# Reshaping an antibody against a DUF4174 domain-containing protein

The antibody covered a mixed surface on a DUF4174 domain-containing protein from Mariniradius: a helix running into an acidic loop, an exposed strand, and part of a second helix.

The target sequence, possibly a single domain of the protein, was: MQWKNRVVVYFPEKGKSLEAKGLEEEMAELKLVWFNLDNDLKTNYPKPIHPDFVHSLKGKFDDVSPGSWVLLGLDGGIKLSGRGDPDWKLIFSTINSMPMRRAETKREIYF

The starting antibody Fv was: VH: EVQLVQSGAEVKKPGASVKVSCKASGYSFTAYFIYWVRQAPGQGLEWIGEIATQDGSTNFNEKFKSRATLTVDTSTSTAYLELSSLRSEDTAVYYCARYPVPDYWGQGTLVTVSS VL: DIQMTQSPSSLSASVGDRVTITCKASQNIDKYLAWFQQKPGKAPKGLIRSASRLESGVPSRFSGSGSGTDFTLTISSLQPEDFATYYCQQKYKLPWTFGQGTKVEIK

Backbone model:
Amino acid sequence: MQWKNRVVVYFPEKGKSLEAKGLEEEMAELKLVWFNLDNDLKTNYPKPIHPDFVHSLKGKFDDVSPGSWVLLGLDGGIKLSGRGDPDWKLIFSTINSMPMRRAETKREIYF
Amino acid sequence: EVQLVQSGAEVKKPGASVKVSCKASGYSFTAYFIYWVRQAPGQGLEWIGEIATQDGSTNFNEKFKSRATLTVDTSTSTAYLELSSLRSEDTAVYYCARYPVPDYWGQGTLVTVSS
Amino acid sequence: DIQMTQSPSSLSASVGDRVTITCKASQNIDKYLAWFQQKPGKAPKGLIRSASRLESGVPSRFSGSGSGTDFTLTISSLQPEDFATYYCQQKYKLPWTFGQGTKVEIK
């Protein structure tokens, strides 16, 4: 599976949901998708998601405490991690500071 | 290329404090979290707590919460564990580790607490 | 706290042997279990996460299985570099707790 997006993965606390309202244009410009790893998977990714993908993410990041989030770059590498609600301003500024050379050196992302 | 290099061994008396450093290199410091684990001589491993390097927020094992302080200095890419009111039972090797995947560990810091 | 109990506490084995180590949790931890290898004077090294997922670079002779409360680490054909102490750790509920360890020694 090849990944052409930057990804935010949110590991929710009970009773919490990822808040991303009003950011759709900026996310599309940055090729940024998010996944809220609740029992009911929520995402802005436009295509169906195989259940094995969710299981694989949870297994890969099994040491990430609830109420945390991770930013993955186009190469699938972790670029930023944080707690609480995703800090979208920080996430956007982090993405925008990445060298153009990273965009030229794509890596296959396995989920 | 990813390295976590810890400060050297310490000898302390009961009631003193110790501050162990963990300097990270080879990666973006704020991309990952840091956790701390200790190992008493001949014993197993004990998780002390963790810190989000981006904003300094922490989670602690309740056993240590009243005596342990975790901090980071993002300008030097260094995490710190301070443990106060030391007792002989605190004699251990203290490790830092970064997470999530893949995890890398520091080399350990022996802290000896003796009268 | 969730208690993790390993069996055996030590074992002696020869190169080429199949080695099995078990870990029991005091309550259901789903698949949130990791295995670590530690050699004398060294930091632990992650082998397995989520009960059965091998860490990057870990030889395929290592495997993990189990869910709920009963977990197993298997080394299918023991190599000289595998003589070490092995720890399980649960990642289900704070505080993250470790088993007491299993020392694997040369026979």

The structures described here were computed, and every gain or loss in binding was a prediction, with no measurement behind it. Residues are numbered sequentially along each chain. Each variant was compared with its parent, the best design up to that point, and substitutions were kept only where stated.

## The acidic loop and the exposed strand

The first variant combined heavy-chain E50S with light-chain K91Y. E50 had formed a salt bridge with target R83 and a hydrogen bond with target S65, while K91 lay against target D63. The pair was predicted to be severely damaging, and no reliable bound structure emerged. Each substitution removed a charge complementary to the target, a plausible cause, though their effects could not be separated.

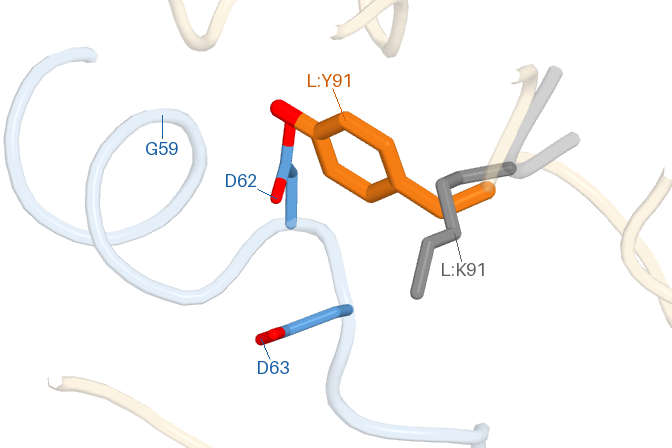
Light-chain K91Y is overlaid on the parent's pose near target G59, D62 and D63, with the old side chain gray, the new one orange and target residues blue. Each close-up shows one of several predicted models, with close polar atoms joined by dashes; the discussion ignores those that don't recur across predictions.

Heavy-chain A31Q came with light-chain R53Y. A31 had nestled against target I78 and K79 and hydrogen-bonded through its backbone to S81, while R53 touched target K60. This variant was predicted to bind more weakly. Q31 lost I78, Y53 only grazed target S56, and heavy-chain positions 30 and 31 lost their backbone pairing with S81. The longer glutamine may have pushed the loop off the strand.

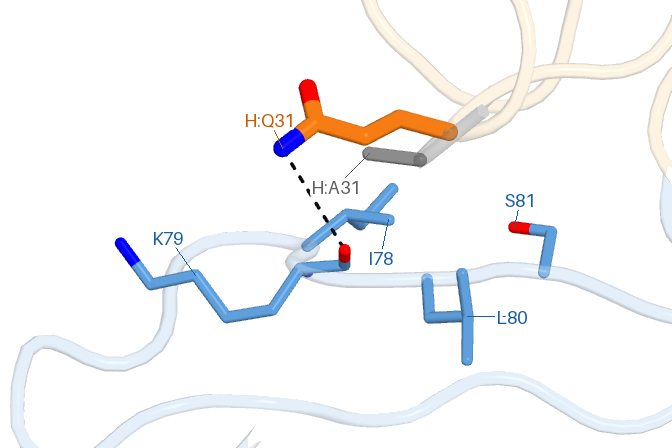
Heavy-chain A31Q is shown beside target I78, K79, L80 and S81.

Heavy-chain Y32K and light-chain Y32E replaced tyrosines that had rested on target I78 and D62, respectively. Predicted binding became far weaker, and the antibody could not be placed with confidence. Lysine may have been a poor cover for the nonpolar isoleucine, and glutamate may have been repelled by the aspartate.

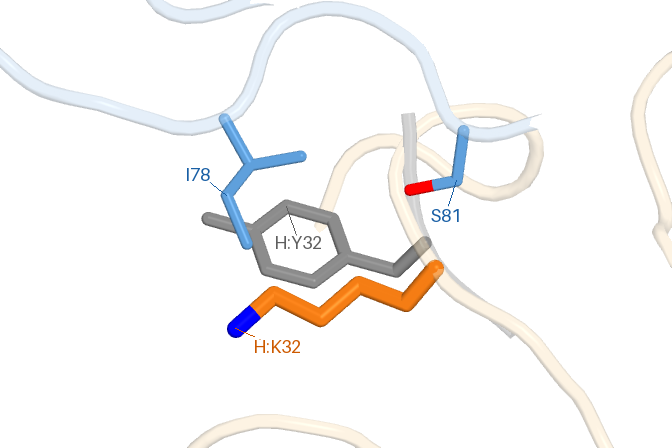
Heavy-chain Y32K appears with target I78 and S81.

Heavy-chain A31P changed the alanine on the target strand again, while light-chain S50D replaced a serine hydrogen-bonded to target G59 and D62. Together they were predicted to be highly damaging, leaving no dependable model of the complex. Either could have been responsible: proline constrains the backbone and lacks an amide hydrogen, and aspartate would bring negative charge beside D62.

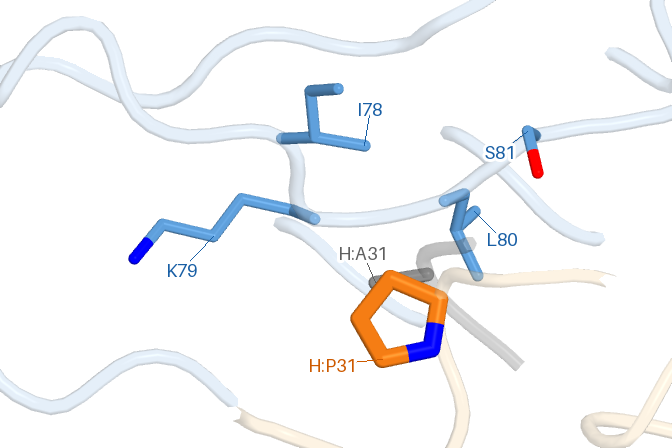
Heavy-chain A31P is drawn alongside the target strand from I78 to S81.

Heavy-chain E50W, made alone, replaced the partner of target R83 and S65. The variant was predicted to bind far more weakly, and its placement was uncertain. This isolated position 50 as sensitive, probably through loss of the salt bridge, crowding by the large ring, or both.

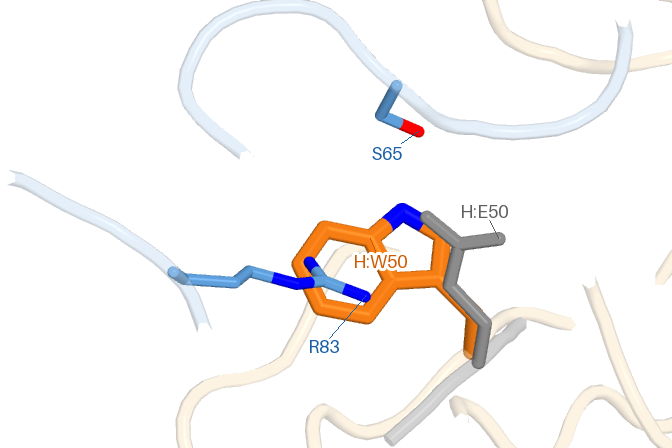
Heavy-chain E50W is overlaid on the parent's pose near target S65 and R83.

## The second helix and the loop serine

Heavy-chain T30I and Q54L altered a threonine whose backbone paired with target S81 and a glutamine that touched target L90. The pair was predicted to be tolerated, with binding about unchanged. I30 met target L80 instead of S81, and L54 reached target W69 as well as L90. New nonpolar contacts may simply have offset the lost hydrogen bond.

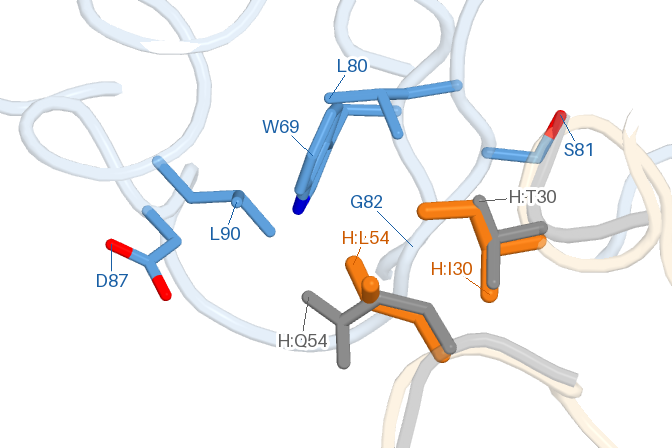
Heavy-chain T30I and Q54L are shown among target W69, L80, S81 and L90.

Light-chain W96H replaced a tryptophan that had only brushed target S65. It was predicted to be advantageous, and this variant became the parent. H96 hydrogen-bonded to S65, suggesting that a smaller polar ring suited the serine. The surroundings changed too, so the benefit may have been indirect: heavy-chain Y99 gained a bond to the backbone of target D63, heavy-chain E50 lost its bond to S65, and heavy-chain D55 came close to target D87.

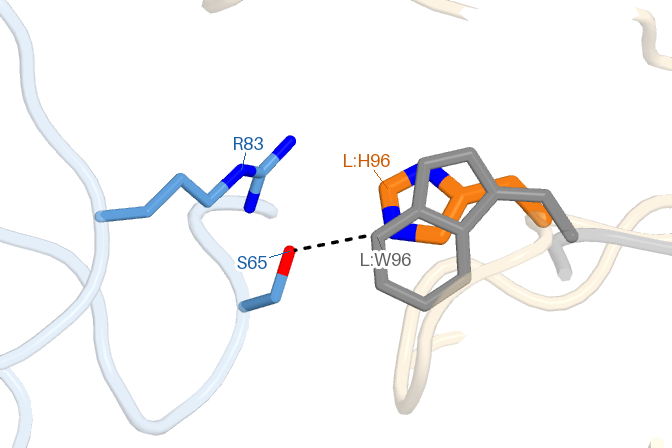
Light-chain W96H is shown near target S65 and R83, with the earlier antibody overlaid on the new pose.

Heavy-chain Y99I was paired with light-chain Y32L. In this parent, Y99 hydrogen-bonded to target D63 and S65, and Y32 lay across target S65 and P66. The substitutions were predicted to be damaging. The antibody shifted, leaving I99 against D63 and L32 against target D62. Neither aliphatic side chain offers tyrosine's hydroxyl or flat ring, which likely made for a poorer fit to this polar loop.

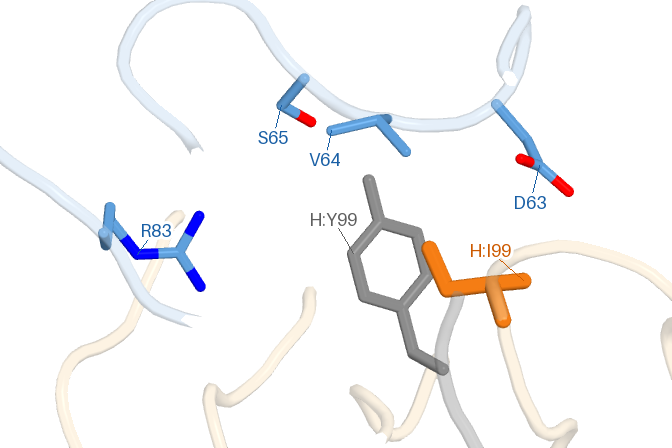
Heavy-chain Y99I appears beside target D63, V64, S65 and R83.

Heavy-chain A31G and Q54K came next. A31 still touched target I78 and K79 and bonded to S81, while Q54 now leaned on target L80. The variant was predicted to bind more tightly, and both substitutions were carried forward. G31 kept the backbone bonds to S81, and K54 stretched across target L80, L90 and T94. Glycine may have eased the approach to the strand while lysine's long hydrocarbon stem covered the leucines, but neither was tested alone.

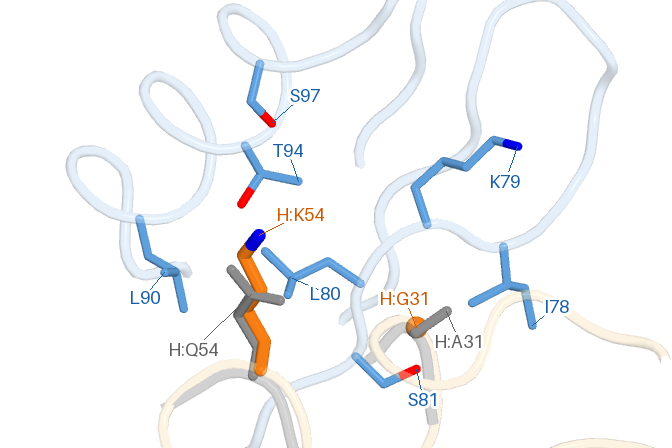
Heavy-chain A31G and Q54K are drawn with target I78 through S81, L90 and T94.

Light-chain H96W restored the original tryptophan in place of the histidine bonded to target S65. The reversal was predicted to be tolerated, with little difference either way, and the parent kept H96. W96 made only glancing contact with target S65 and R83. The contacts did not explain why losing the bond cost so little; histidine's earlier advantage may have depended on its surroundings.

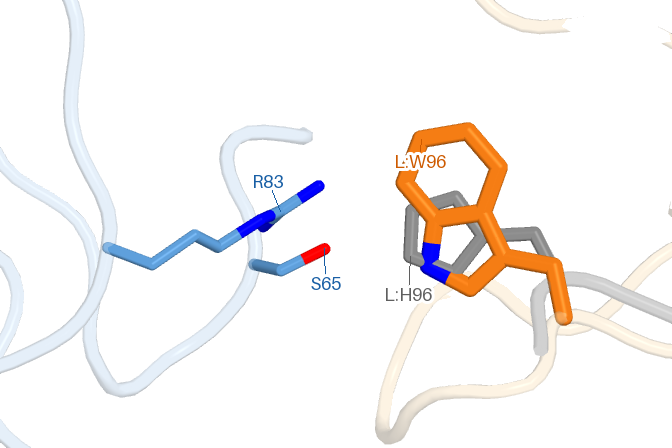
Light-chain H96W is shown near target S65 and R83.

## The strand and the rim of the site

Heavy-chain F33S and K54N replaced a ring lying over target S81, G82 and R83 and the lysine spanning target L80, L90 and T94. Much weaker binding was predicted. S33 scarcely reached S81, whereas N54 kept both leucines and bonded to the S81 backbone, though it lost T94. Removal of the aromatic cover was therefore the likelier cause, although it was not isolated.

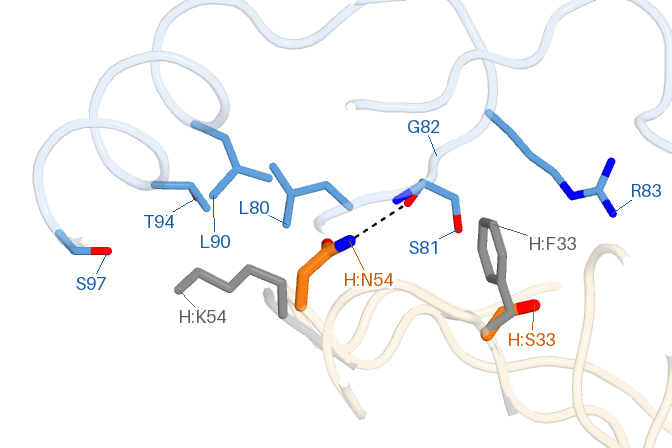
Heavy-chain F33S and K54N appear with target L80 through R83, L90 and T94.

Heavy-chain G31Y and E50Y changed the glycine bonded to target S81 and the glutamate paired with target R83. The combination was predicted to be severely damaging and yielded no trustworthy bound arrangement. Losing the salt bridge would fit the other replacements of E50, and a bulky ring at position 31 may also have obstructed the strand.

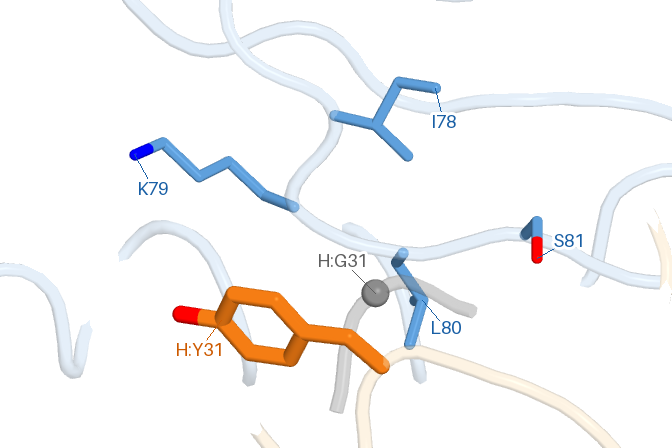
Heavy-chain G31Y is drawn beside target I78, K79, L80 and S81.

Heavy-chain S28N accompanied light-chain Y92W. S28 had been just within reach of target I78, and Y92 rested against target P66. Both together were predicted to be tolerated, without a clear gain. N28 hydrogen-bonded to the I78 backbone, and W92 preserved the proline contact. A hydrogen bond at the rim competes with water, which may be why adding one achieved little.

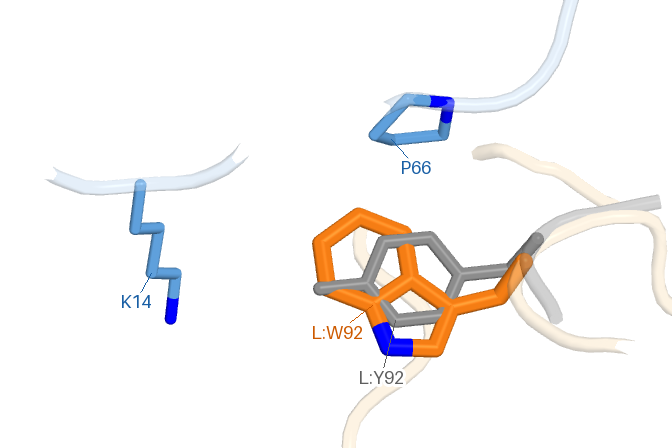
Light-chain Y92W is shown with target K14 and P66.

## Around the target's aspartates

Heavy-chain Y99H and light-chain K91Y both changed partners of target D63 and S65. Y99 had hydrogen-bonded to each, while K91 formed a salt bridge with D63 and a backbone bond to S65. This variant was predicted to bind far more weakly. H99 bonded to target R83 instead, Y91 stayed against the loop and bonded to the backbone of target D62, and light-chain H96 lost S65. The new contacts apparently could not replace the network around D63 and S65.

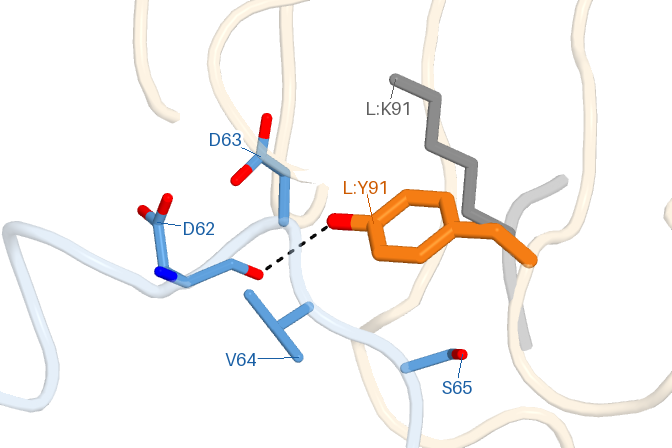
Light-chain K91Y appears beside the target loop from D62 to S65.

Heavy-chain D55S was combined with heavy-chain P102G. D55 had touched target L90 while sitting near the like charge of target D87, and P102 had no consistent target contact. The pair was predicted to be advantageous and was kept. S55 only skimmed L90, and the G102 backbone hydrogen-bonded to target D63. Heavy-chain T30 and G31 gained bonds to the backbone of target K79, although light-chain K91 lost its salt bridge. Relief of repulsion and glycine's amide hydrogen, which proline lacks, were both plausible contributors.

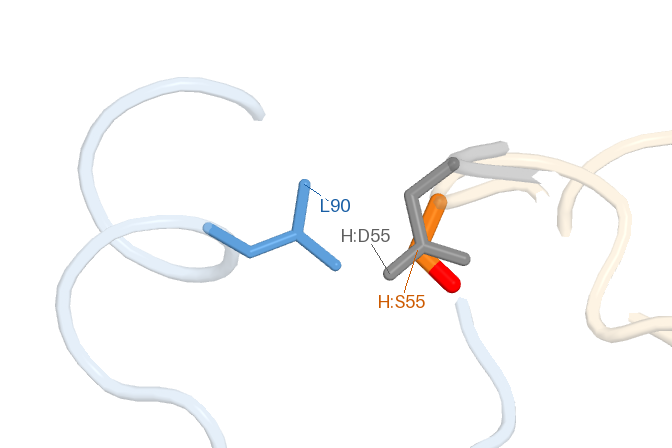
Heavy-chain D55S is shown next to target L90.

## The interface as a whole

The best design carried heavy-chain A31G, Q54K, D55S and P102G with light-chain W96H. It was predicted to bind far more tightly than the starting antibody, and its interface was modelled with confidence.

Its sequence was: VH: EVQLVQSGAEVKKPGASVKVSCKASGYSFTGYFIYWVRQAPGQGLEWIGEIATKSGSTNFNEKFKSRATLTVDTSTSTAYLELSSLRSEDTAVYYCARYPVGDYWGQGTLVTVSS VL: DIQMTQSPSSLSASVGDRVTITCKASQNIDKYLAWFQQKPGKAPKGLIRSASRLESGVPSRFSGSGSGTDFTLTISSLQPEDFATYYCQQKYKLPHTFGQGTKVEIK

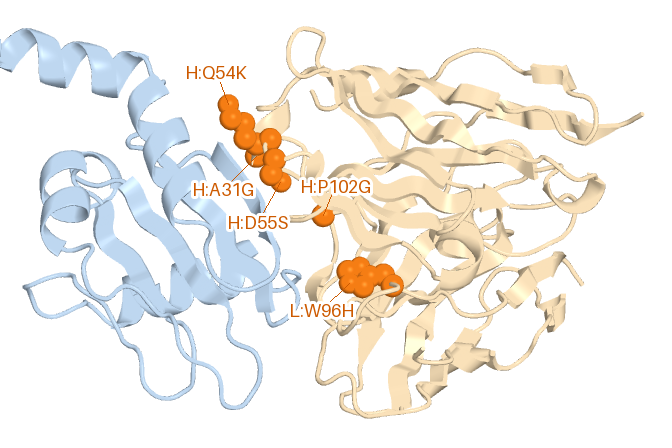
The whole final complex is shown with the target pale blue, the antibody pale orange and the side chains that differ from the start as orange spheres.

Along the target strand, the predictions favored a small residue at heavy-chain 31 for backbone pairing with K79 and S81, aromatic rings at heavy-chain 32 and 33, and glutamate at heavy-chain 50 opposite R83. Toward the second helix, they favored a long side chain at heavy-chain 54 over the target's leucines and a neutral one at heavy-chain 55.

At the acidic loop, they favored hydrogen-bond donors: tyrosine at heavy-chain 99, a free backbone amide at heavy-chain 102 and serine at light-chain 50. Positive side chains at light-chain 49, 53 and 91 accompanied these, with aromatic rings at light-chain 32 and 92 over target P66. Histidine at light-chain 96 was a less certain preference.

Most of these preferences came from paired substitutions and remained inferences. Taken together, the predictions argued against replacing heavy-chain E50, putting bulk or proline at heavy-chain 31, stripping away the aromatic contacts, or placing negative charge beside the target's aspartates.